# Nanobody substitutions at a helical site on Arthrospira DNA primase

A surface that mixes small hydrophobic side chains, tyrosine rings and exposed polar groups sets a binder two tasks: to cover the nonpolar parts, and to replace the hydrogen bonds that polar groups lose when water is displaced. The target here, a DNA primase from Arthrospira (possibly a single domain of it), presents such a surface on its helices and adjoining loops. The binder is a nanobody. All structures are predicted, and every binding outcome is computed from them rather than measured.

Target sequence: MKISPEFAARLARLKSQEKIRVLVFLQVPPSNHQRSPRLSPEQRKAEMVATQKAAESSLNQIKPILSQYNGKLLAPSPSLLGTIPVEITVAGVYVLSQSNAVKSIIEDQDIN

Starting nanobody: EVQLVESGGGLVQAGGSLRLSCVASGINRDLLVMAWYRQPPGNERDWVATIFDSSTYYADSVKGRFTVSRDNAKNTLYLQMNSLEPEDTATYYCWDKVNDIWGQGTLVTVSS

Structure prediction before any mutation:
Amino acid sequence: MKISPEFAARLARLKSQEKIRVLVFLQVPPSNHQRSPRLSPEQRKAEMVATQKAAESSLNQIKPILSQYNGKLLAPSPSLLGTIPVEITVAGVYVLSQSNAVKSIIEDQDIN
Amino acid sequence: EVQLVESGGGLVQAGGSLRLSCVASGINRDLLVMAWYRQPPGNERDWVATIFDSSTYYADSVKGRFTVSRDNAKNTLYLQMNSLEPEDTATYYCWDKVNDIWGQGTLVTVSS
């Protein structure tokens, strides 16, 4: 499930047009050397940059959802970990959770 | 586009059971998140239950007594209500939470 049980229970009680801050983990392909701890520091940095570029492609796929559900990017581009902070309606969170471009969604850490 | 029609309400004695139905017409694949609300006479609408994917969520006042389910092939949402109490008397509404569409309501009256 792309939404934690605790966040999902909170969403279930909220009105569909209420705005909420979330951190979206964008879908990225796994690396060619899946989960290899033997990567050099230079290779790890290159993988993080490749993750960010792949996340930008996934971000472009969710932009129509953001537009439809009054979504606002809270950062200009995804992080090196493939995350993007968003403010969007509750209805928009549910729709984002169904997108193949989204790996997971968590509520803003400071509000939890 | 989407229309929701509730049925199954009526008069029932305390301790009895009813099953409400909500049939959706229109574009079938819009039923991502569905909910039941109820409005007791002279009061505001209260959240009863939500179904999202295979997960269900309930208000504390109905946990263990009410069960929400759906049949996607029939585009129908159900609310099974057991161990009914007079305070369950209300007009029950189904709600498409993503599209913000309400049904007309079905009256449930629980007599002592």

Numbering is sequential along each chain and follows no antibody scheme. At the start, binder Leu32 and Val33 in CDR1 and Phe52 in CDR2 gather around target Tyr94. Binder Trp47 in the framework, Thr50 and Tyr57 in CDR2, and Lys97 in CDR3 meet the helix carrying target Ala12. Each trial modifies the best design so far, called the reference, and is compared with it.

## Trial 1: V33L

Binder Val33 in CDR1 rests against target Tyr94. The predicted effect of V33L on affinity is strongly detrimental, and the starting design remains the reference. The variant cannot be placed on the target with confidence. Leucine is also hydrophobic, so its extra length or different branching probably fits poorly beside the ring.

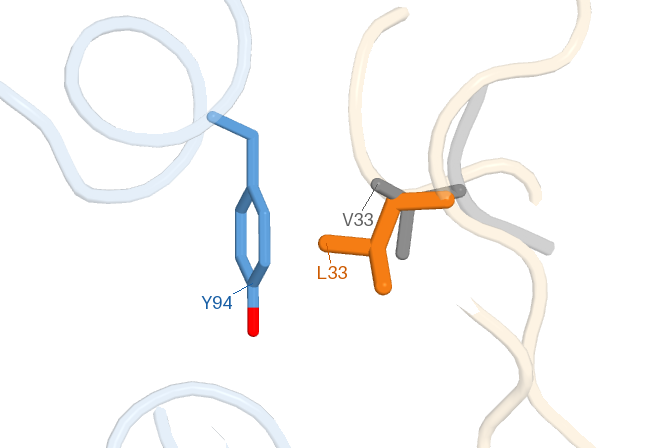
V33L beside target Tyr94, with the old side chain in gray, the new one in orange and the target in blue. Here and below, any dashes link polar atoms that lie close in one sampled model; only those that persist from model to model count as bonds in the text.

## Trial 2: D53E

Binder Asp53 in CDR2 has no persistent contact with the target. The D53E variant is predicted to bind more strongly than the reference and replaces it. Glu53 forms a hydrogen bond with target Gln98. The charge is unchanged, which suggests that the added methylene brings the carboxylate within reach of the amide.

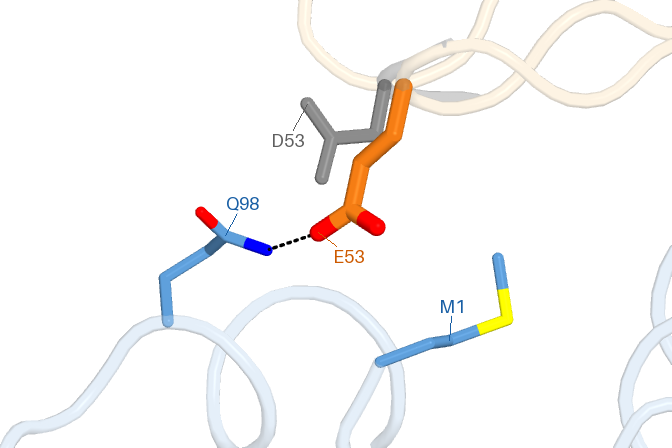
D53E with target Met1 and Gln98.

## Trial 3: E53L/V98I

Binder Glu53 hydrogen-bonds to target Gln98, while Val98 in CDR3 lies against target Tyr69. E53L/V98I is expected to impair binding severely and is discarded. No reliable bound arrangement emerges. Leucine cannot make the glutamate's hydrogen bond, and isoleucine may crowd its neighbors, but the two effects cannot be separated.

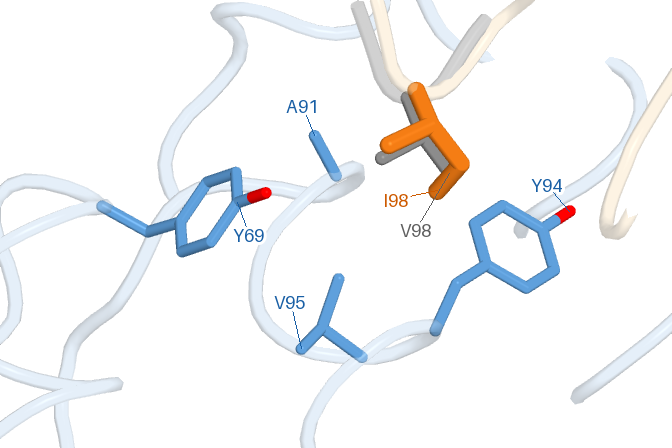
V98I with target Tyr69, Ala91, Tyr94 and Val95.

## Trial 4: Y57I/D100E

Binder Tyr57 covers target Ala8, Ala9 and Ala12, and Asp100 in CDR3 only grazes target Ser16 and Gln17. With Y57I/D100E on the binder, predicted binding falls, so the reference stands.

Glu100 now lies against both loop residues and hydrogen-bonds to Gln17, but Ile57 reaches only Ala9. Binder Trp47 and Thr50 lose their hydrogen bonds to the target Ala12 backbone, and binder Trp95 loses contact with Ser16. The losses along the helix seem to outweigh the gain at the loop, although neither substitution is tested alone.

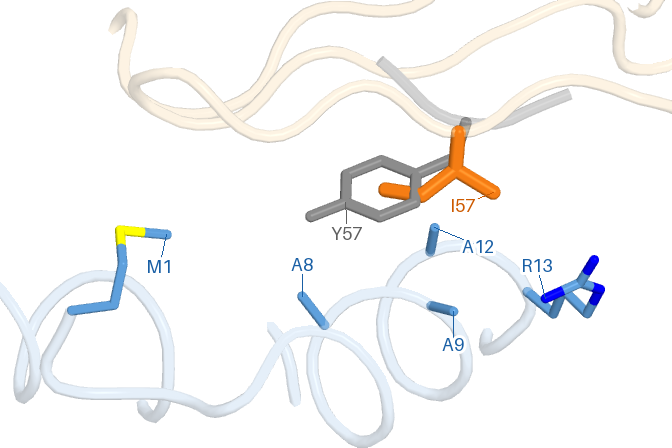
Y57I with target residues including Ala8, Ala9 and Ala12.

## Trial 5: L32Y/F52Y

In the reference, binder Leu32 touches target Tyr94 and Gln98, and binder Phe52 touches target Met1 and Tyr94. In the computational screen, L32Y/F52Y is predicted to weaken binding, and it is not kept.

Tyr52 adds contact with target Ile3 and a hydrogen bond to target Ser97. However, Tyr32 retains only Gln98, and binder Lys97 also comes away from Tyr94. Poorer coverage of that ring may explain the decline, which cannot be assigned to either substitution.

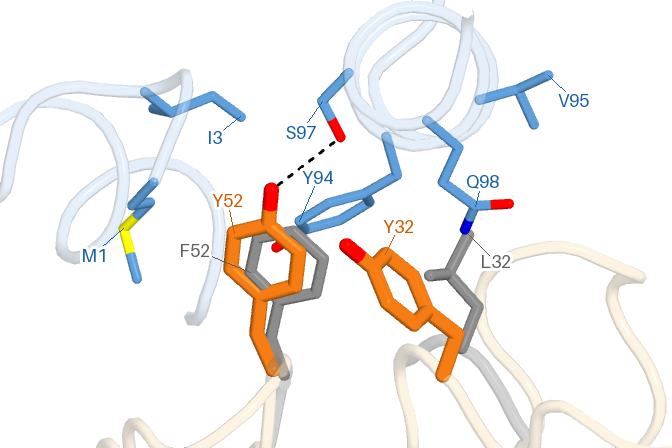
L32Y/F52Y with target Met1, Ile3, Tyr94, Val95, Ser97 and Gln98.

## Trial 6: D30P

Binder Asp30 in CDR1 makes no lasting target contact. No effect on affinity is expected from D30P, and the reference is unchanged. Pro30 also stays clear of the target, so the loop appears to tolerate both the loss of charge and a more restricted backbone.

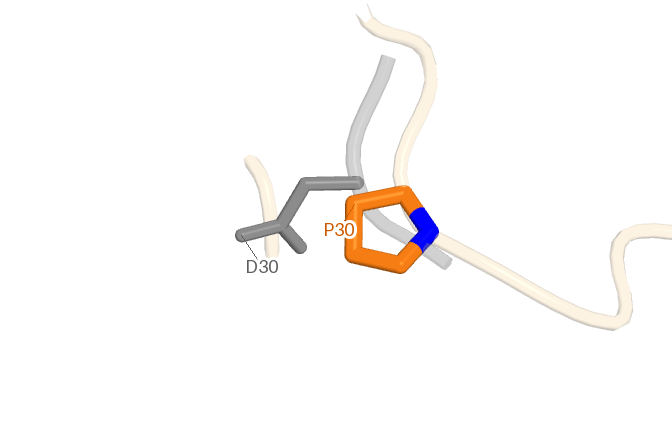
D30P, with no target residue near enough to be shown.

## Trial 7: D30P/L31P

The same proline is now paired with another at binder Leu31; neither original CDR1 residue engages the target consistently. Modelled binding of the D30P/L31P variant is stronger than that of the reference, and both substitutions are carried forward.

Neither proline forms a stable contact, so contacts do not explain the gain. Consecutive prolines may stiffen the loop leading into binder Leu32 and Val33. Since D30P alone is neutral, the benefit depends on L31P, either by itself or together with Pro30.

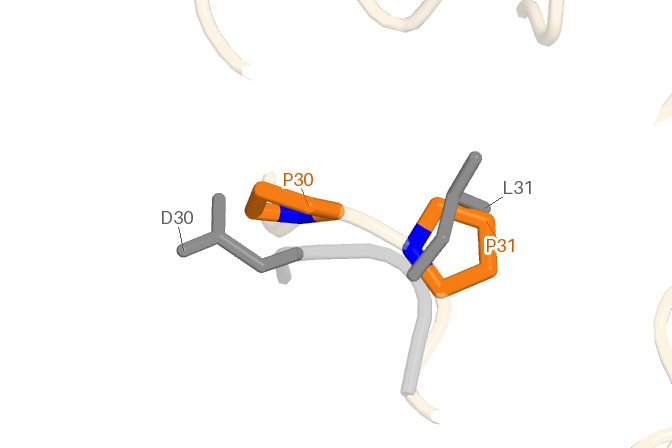
D30P/L31P, with no target residue close enough to be drawn.

## Trial 8: K97Q

Binder Lys97 in CDR3 hydrogen-bonds to the backbone of target Leu11, Ala12 and Leu14 and leans on target Tyr94. K97Q is predicted to impair binding greatly and is rejected. Modelling finds no dependable complex.

These backbone groups lie where a helix ends, a place where carbonyl oxygens typically lack partners and favor a positive charge. Lysine's ammonium group probably caps them in a way that the shorter, neutral glutamine cannot.

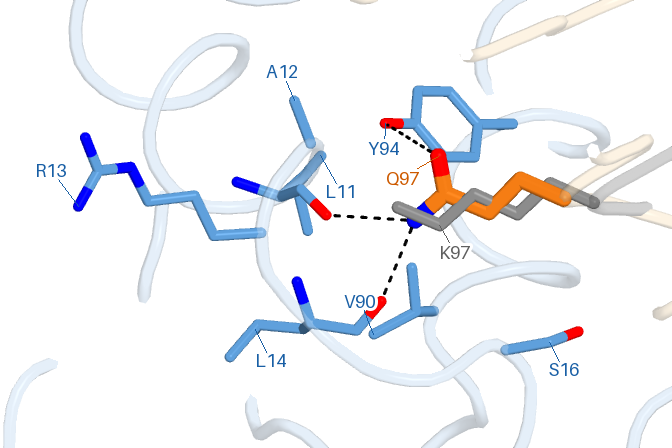
K97Q with target residues including Leu11, Ala12, Leu14 and Tyr94.

## Trial 9: T50I

Binder Thr50 in CDR2 sits against target Ala12 and hydrogen-bonds to its backbone. With T50I on the binder, computed binding is down, and threonine stays.

Ile50 still touches Ala12 but has no hydroxyl to donate. Binder Trp47 loses its packing and hydrogen bond there, and binder Trp95 leaves target Lys15, while binder Val98 gains contact with target Tyr94. The larger, nonpolar side chain appears to disturb its neighbors as well as giving up its own bond.

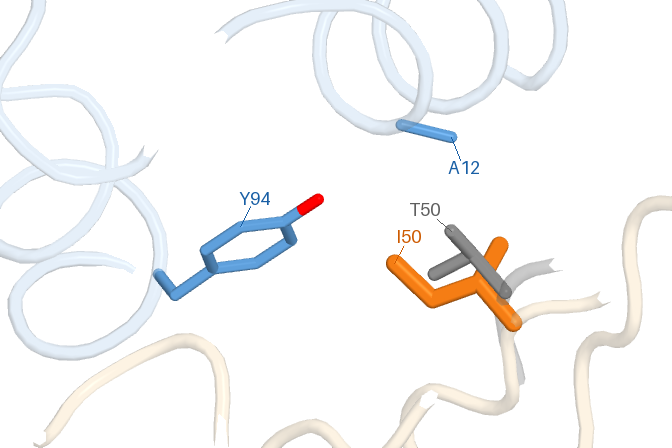
T50I with target Ala12 and Tyr94.

## Trial 10: E53N/Y57R

Binder Glu53 bonds to target Gln98, and binder Tyr57 spans target Ala8, Ala9 and Ala12. The screen predicts much weaker binding for E53N/Y57R, which is set aside. The variant has no well-defined position on the target. Asparagine may be too short to reach Gln98, as aspartate seems to be, and charged arginine may suit the alanine patch poorly. Either or both could be responsible.

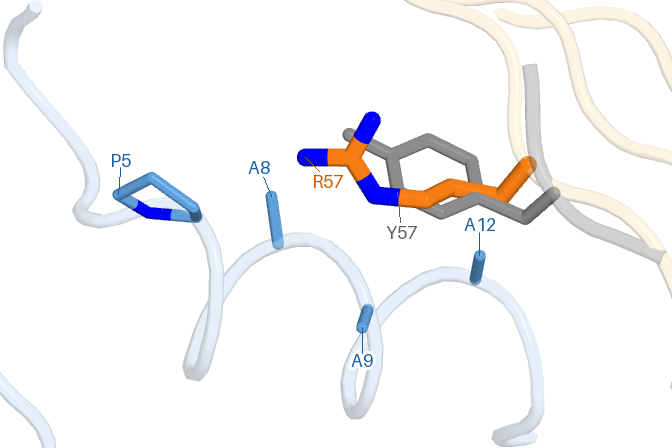
Y57R with target Pro5, Ala8, Ala9 and Ala12.

## Trial 11: S55A

Binder Ser55 in CDR2 has no regular partner on the target. The expected effect of S55A on affinity is negligible, and the reference keeps serine. Ala55 finds no partner either, suggesting that the hydroxyl contributes little to the interface.

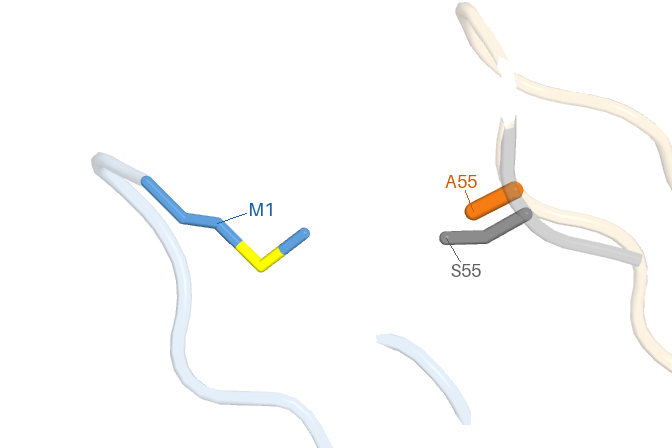
S55A with target Met1.

## Trial 12: L32A/Y57G

Binder Leu32 contacts target Tyr94, Val95 and Gln98, while binder Tyr57 covers the target's alanine patch. The L32A/Y57G variant is predicted to bind far more weakly than the reference and is dropped. No convincing binding mode is found. Both substitutions remove nonpolar surface, and glycine may also loosen CDR2, but their shares of the loss are unknown.

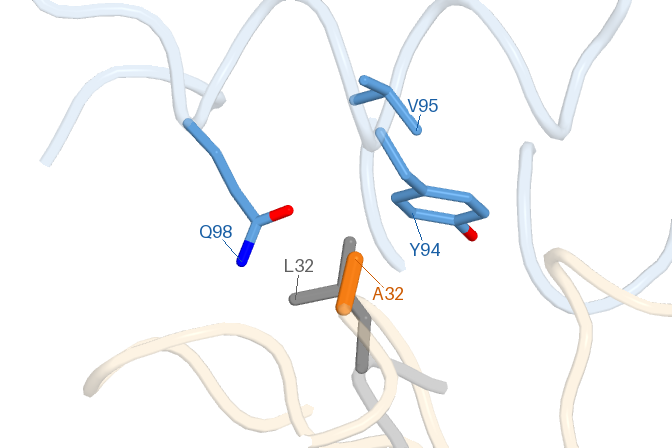
L32A with target Tyr94, Val95 and Gln98.

## Trial 13: T50S

Binder Thr50 provides both packing and a backbone hydrogen bond at target Ala12. According to the predictions, T50S probably impairs binding, so it is not adopted.

Ser50 only brushes Ala12, and neither it nor binder Trp47 keeps the hydrogen bond. Together with T50I, this suggests that the position needs both parts of threonine: a hydroxyl to bond, and a methyl group to pack and help orient it.

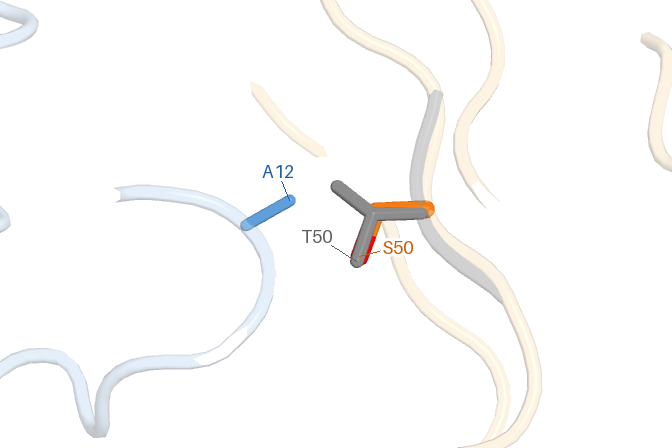
T50S with target Ala12.

## Trial 14: K97D

Binder Lys97 engages the backbone of target Leu11, Ala12 and Leu14 and touches target Tyr94. With K97D on the binder, predicted binding drops sharply, and lysine is retained. The variant yields no trustworthy placement. Aspartate is short and negative, so it would probably be unable to reach the carbonyl oxygens and would be disfavored near them.

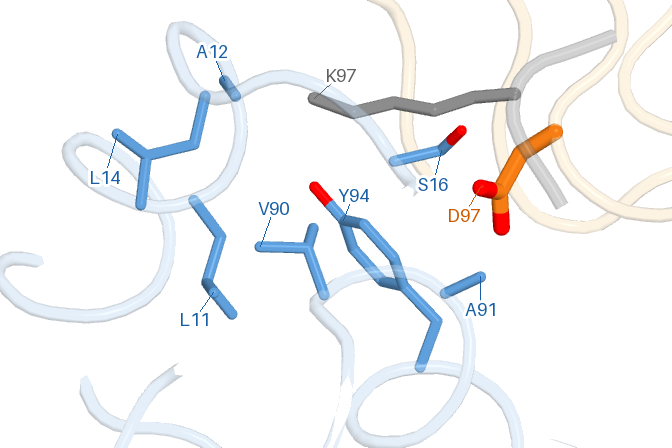
K97D laid onto the earlier design's pose, with target residues including Leu11, Ala12, Leu14 and Tyr94.

## Trial 15: V33H

Binder Val33, in contact with target Tyr94, becomes a larger, polar histidine. In the screen, V33H is predicted to weaken binding greatly, and the reference holds.

His33 touches target Tyr94 and Ser16 and hydrogen-bonds to the latter, but the nanobody shifts. Binder Tyr37 bonds to the target Ala12 backbone in place of Trp47, and binder Trp47 and Phe52 gain contact with target Ala9 and Ala91, respectively. Binder Leu32 loses target Tyr94 and Gln98. As with V33L, the likely problem is a side chain too large for the space, and the new contacts do not compensate.

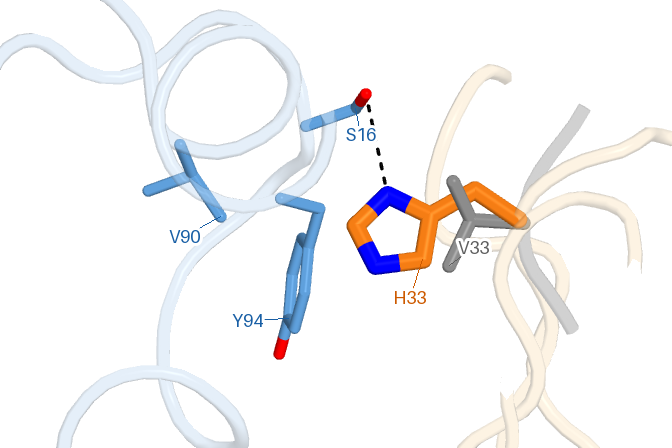
V33H with target Ser16, Val90 and Tyr94, showing the old binder laid onto the new pose.

## Trial 16: W95S

Binder Trp95 in CDR3 lies against target Lys15 and Ser16. The predicted effect of W95S on affinity is beneficial, and the variant becomes the reference.

Ser95 has no sustained target contact. Binder Asp100 now settles against target Gln17, while binder Lys97 loses its packing with target Tyr94. These contacts do not clearly account for the gain; removing the bulky indole may let CDR3 sit more comfortably beside the polar target loop.

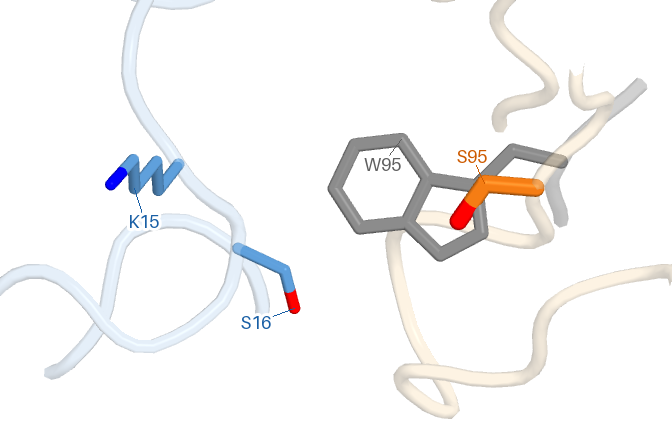
W95S with target Lys15 and Ser16.

## Trial 17: K97W

Binder Lys97 still bonds to the backbone of target Leu11, Ala12 and Leu14, and its own backbone bonds to target Ser16. Computed binding of the K97W variant is far weaker than that of the reference, which stays in place. No credible complex results. An aromatic ring thus fails like the amide and the acid, supporting the inference that the helix end favors a slender, positively charged donor.

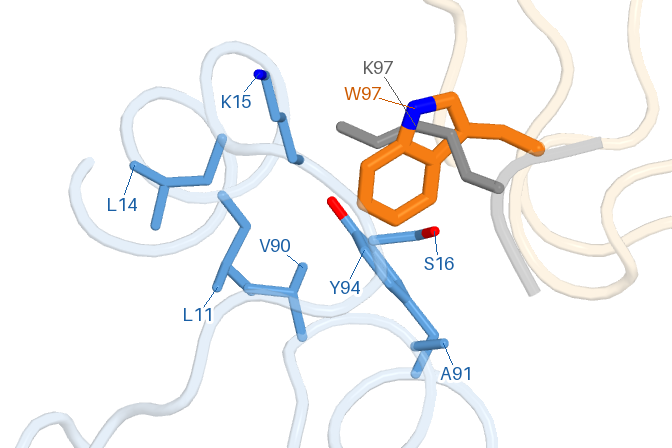
K97W with target residues including Leu11, Leu14, Ser16 and Tyr94.

## Trial 18: Y57F

Binder Tyr57 lies across target Ala8, Ala9 and Ala12. Y57F probably makes no difference to predicted binding and is not carried forward. Phe57 covers the same alanines, which implies that the flat ring provides the useful contact and the hydroxyl is dispensable.

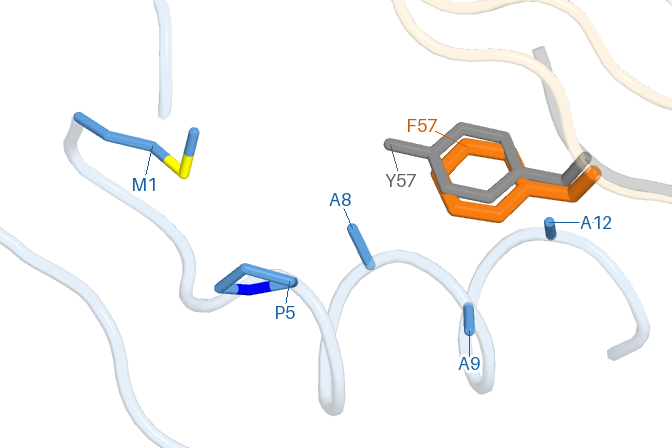
Y57F with target residues including Ala8, Ala9 and Ala12.

## Trial 19: N28T

Binder Asn28 in CDR1 forms no consistent contact with the target. With N28T on the binder, modelled binding is essentially flat, and asparagine remains. Thr28 likewise stays out of the interface, the probable reason that the exchange matters little.

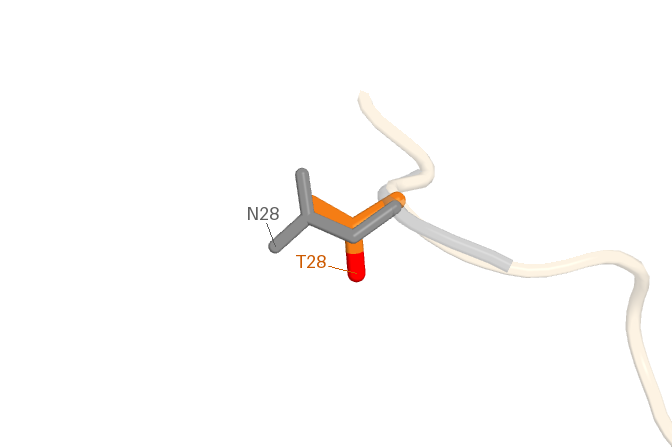
N28T, with no target residue near enough to appear.

## The resulting design

The best design overall is the reference established in trial 16, carrying D30P/L31P/D53E/W95S. It is predicted to bind far better than the starting nanobody, although confidence in its modelled interface is only moderate.

Final nanobody: EVQLVESGGGLVQAGGSLRLSCVASGINRPPLVMAWYRQPPGNERDWVATIFESSTYYADSVKGRFTVSRDNAKNTLYLQMNSLEPEDTATYYCSDKVNDIWGQGTLVTVSS

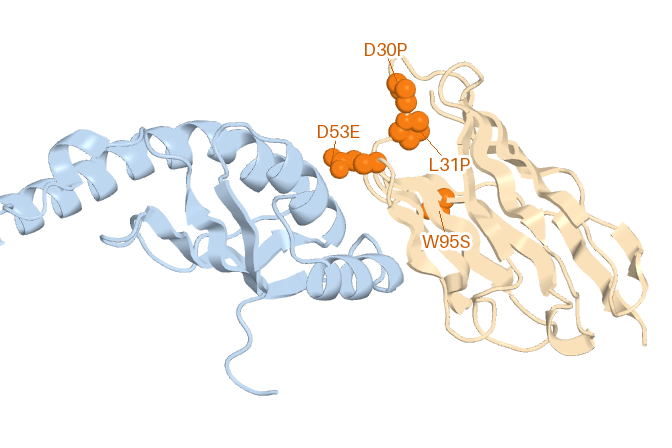
The whole final complex, with the target in pale blue, the binder in pale orange and the side chains that differ from the start as orange spheres.

## What this target wants from a binder

The predictions favor hydrogen-bond donors directed at the backbone around target Ala12. Binder Lys97 supplies reach and positive charge there, supported by Trp47 and Thr50, and neither serine nor isoleucine matches that threonine. The alanine face of the same helix is well served by an aromatic ring at binder position 57, either tyrosine or phenylalanine.

Around target Tyr94, the favored arrangement is hydrophobic and closely fitted, with binder Leu32, a compact Val33 and Phe52, while binder Val98 meets target Tyr69 and Val95. Glutamate at binder position 53 has the length to reach target Gln98. The evidence for binder positions 32, 52 and 98 is less direct, because they change only in paired substitutions. Prolines at binder positions 30 and 31 together, and serine at 95, also improve predicted binding without lasting contacts of their own.

The predictions argue against replacing binder Lys97 or Thr50, enlarging Val33, or making combined changes that remove the ring at position 57. They also disfavor adding hydrogen bonds at the cost of the existing contacts with target Ala12 and Tyr94.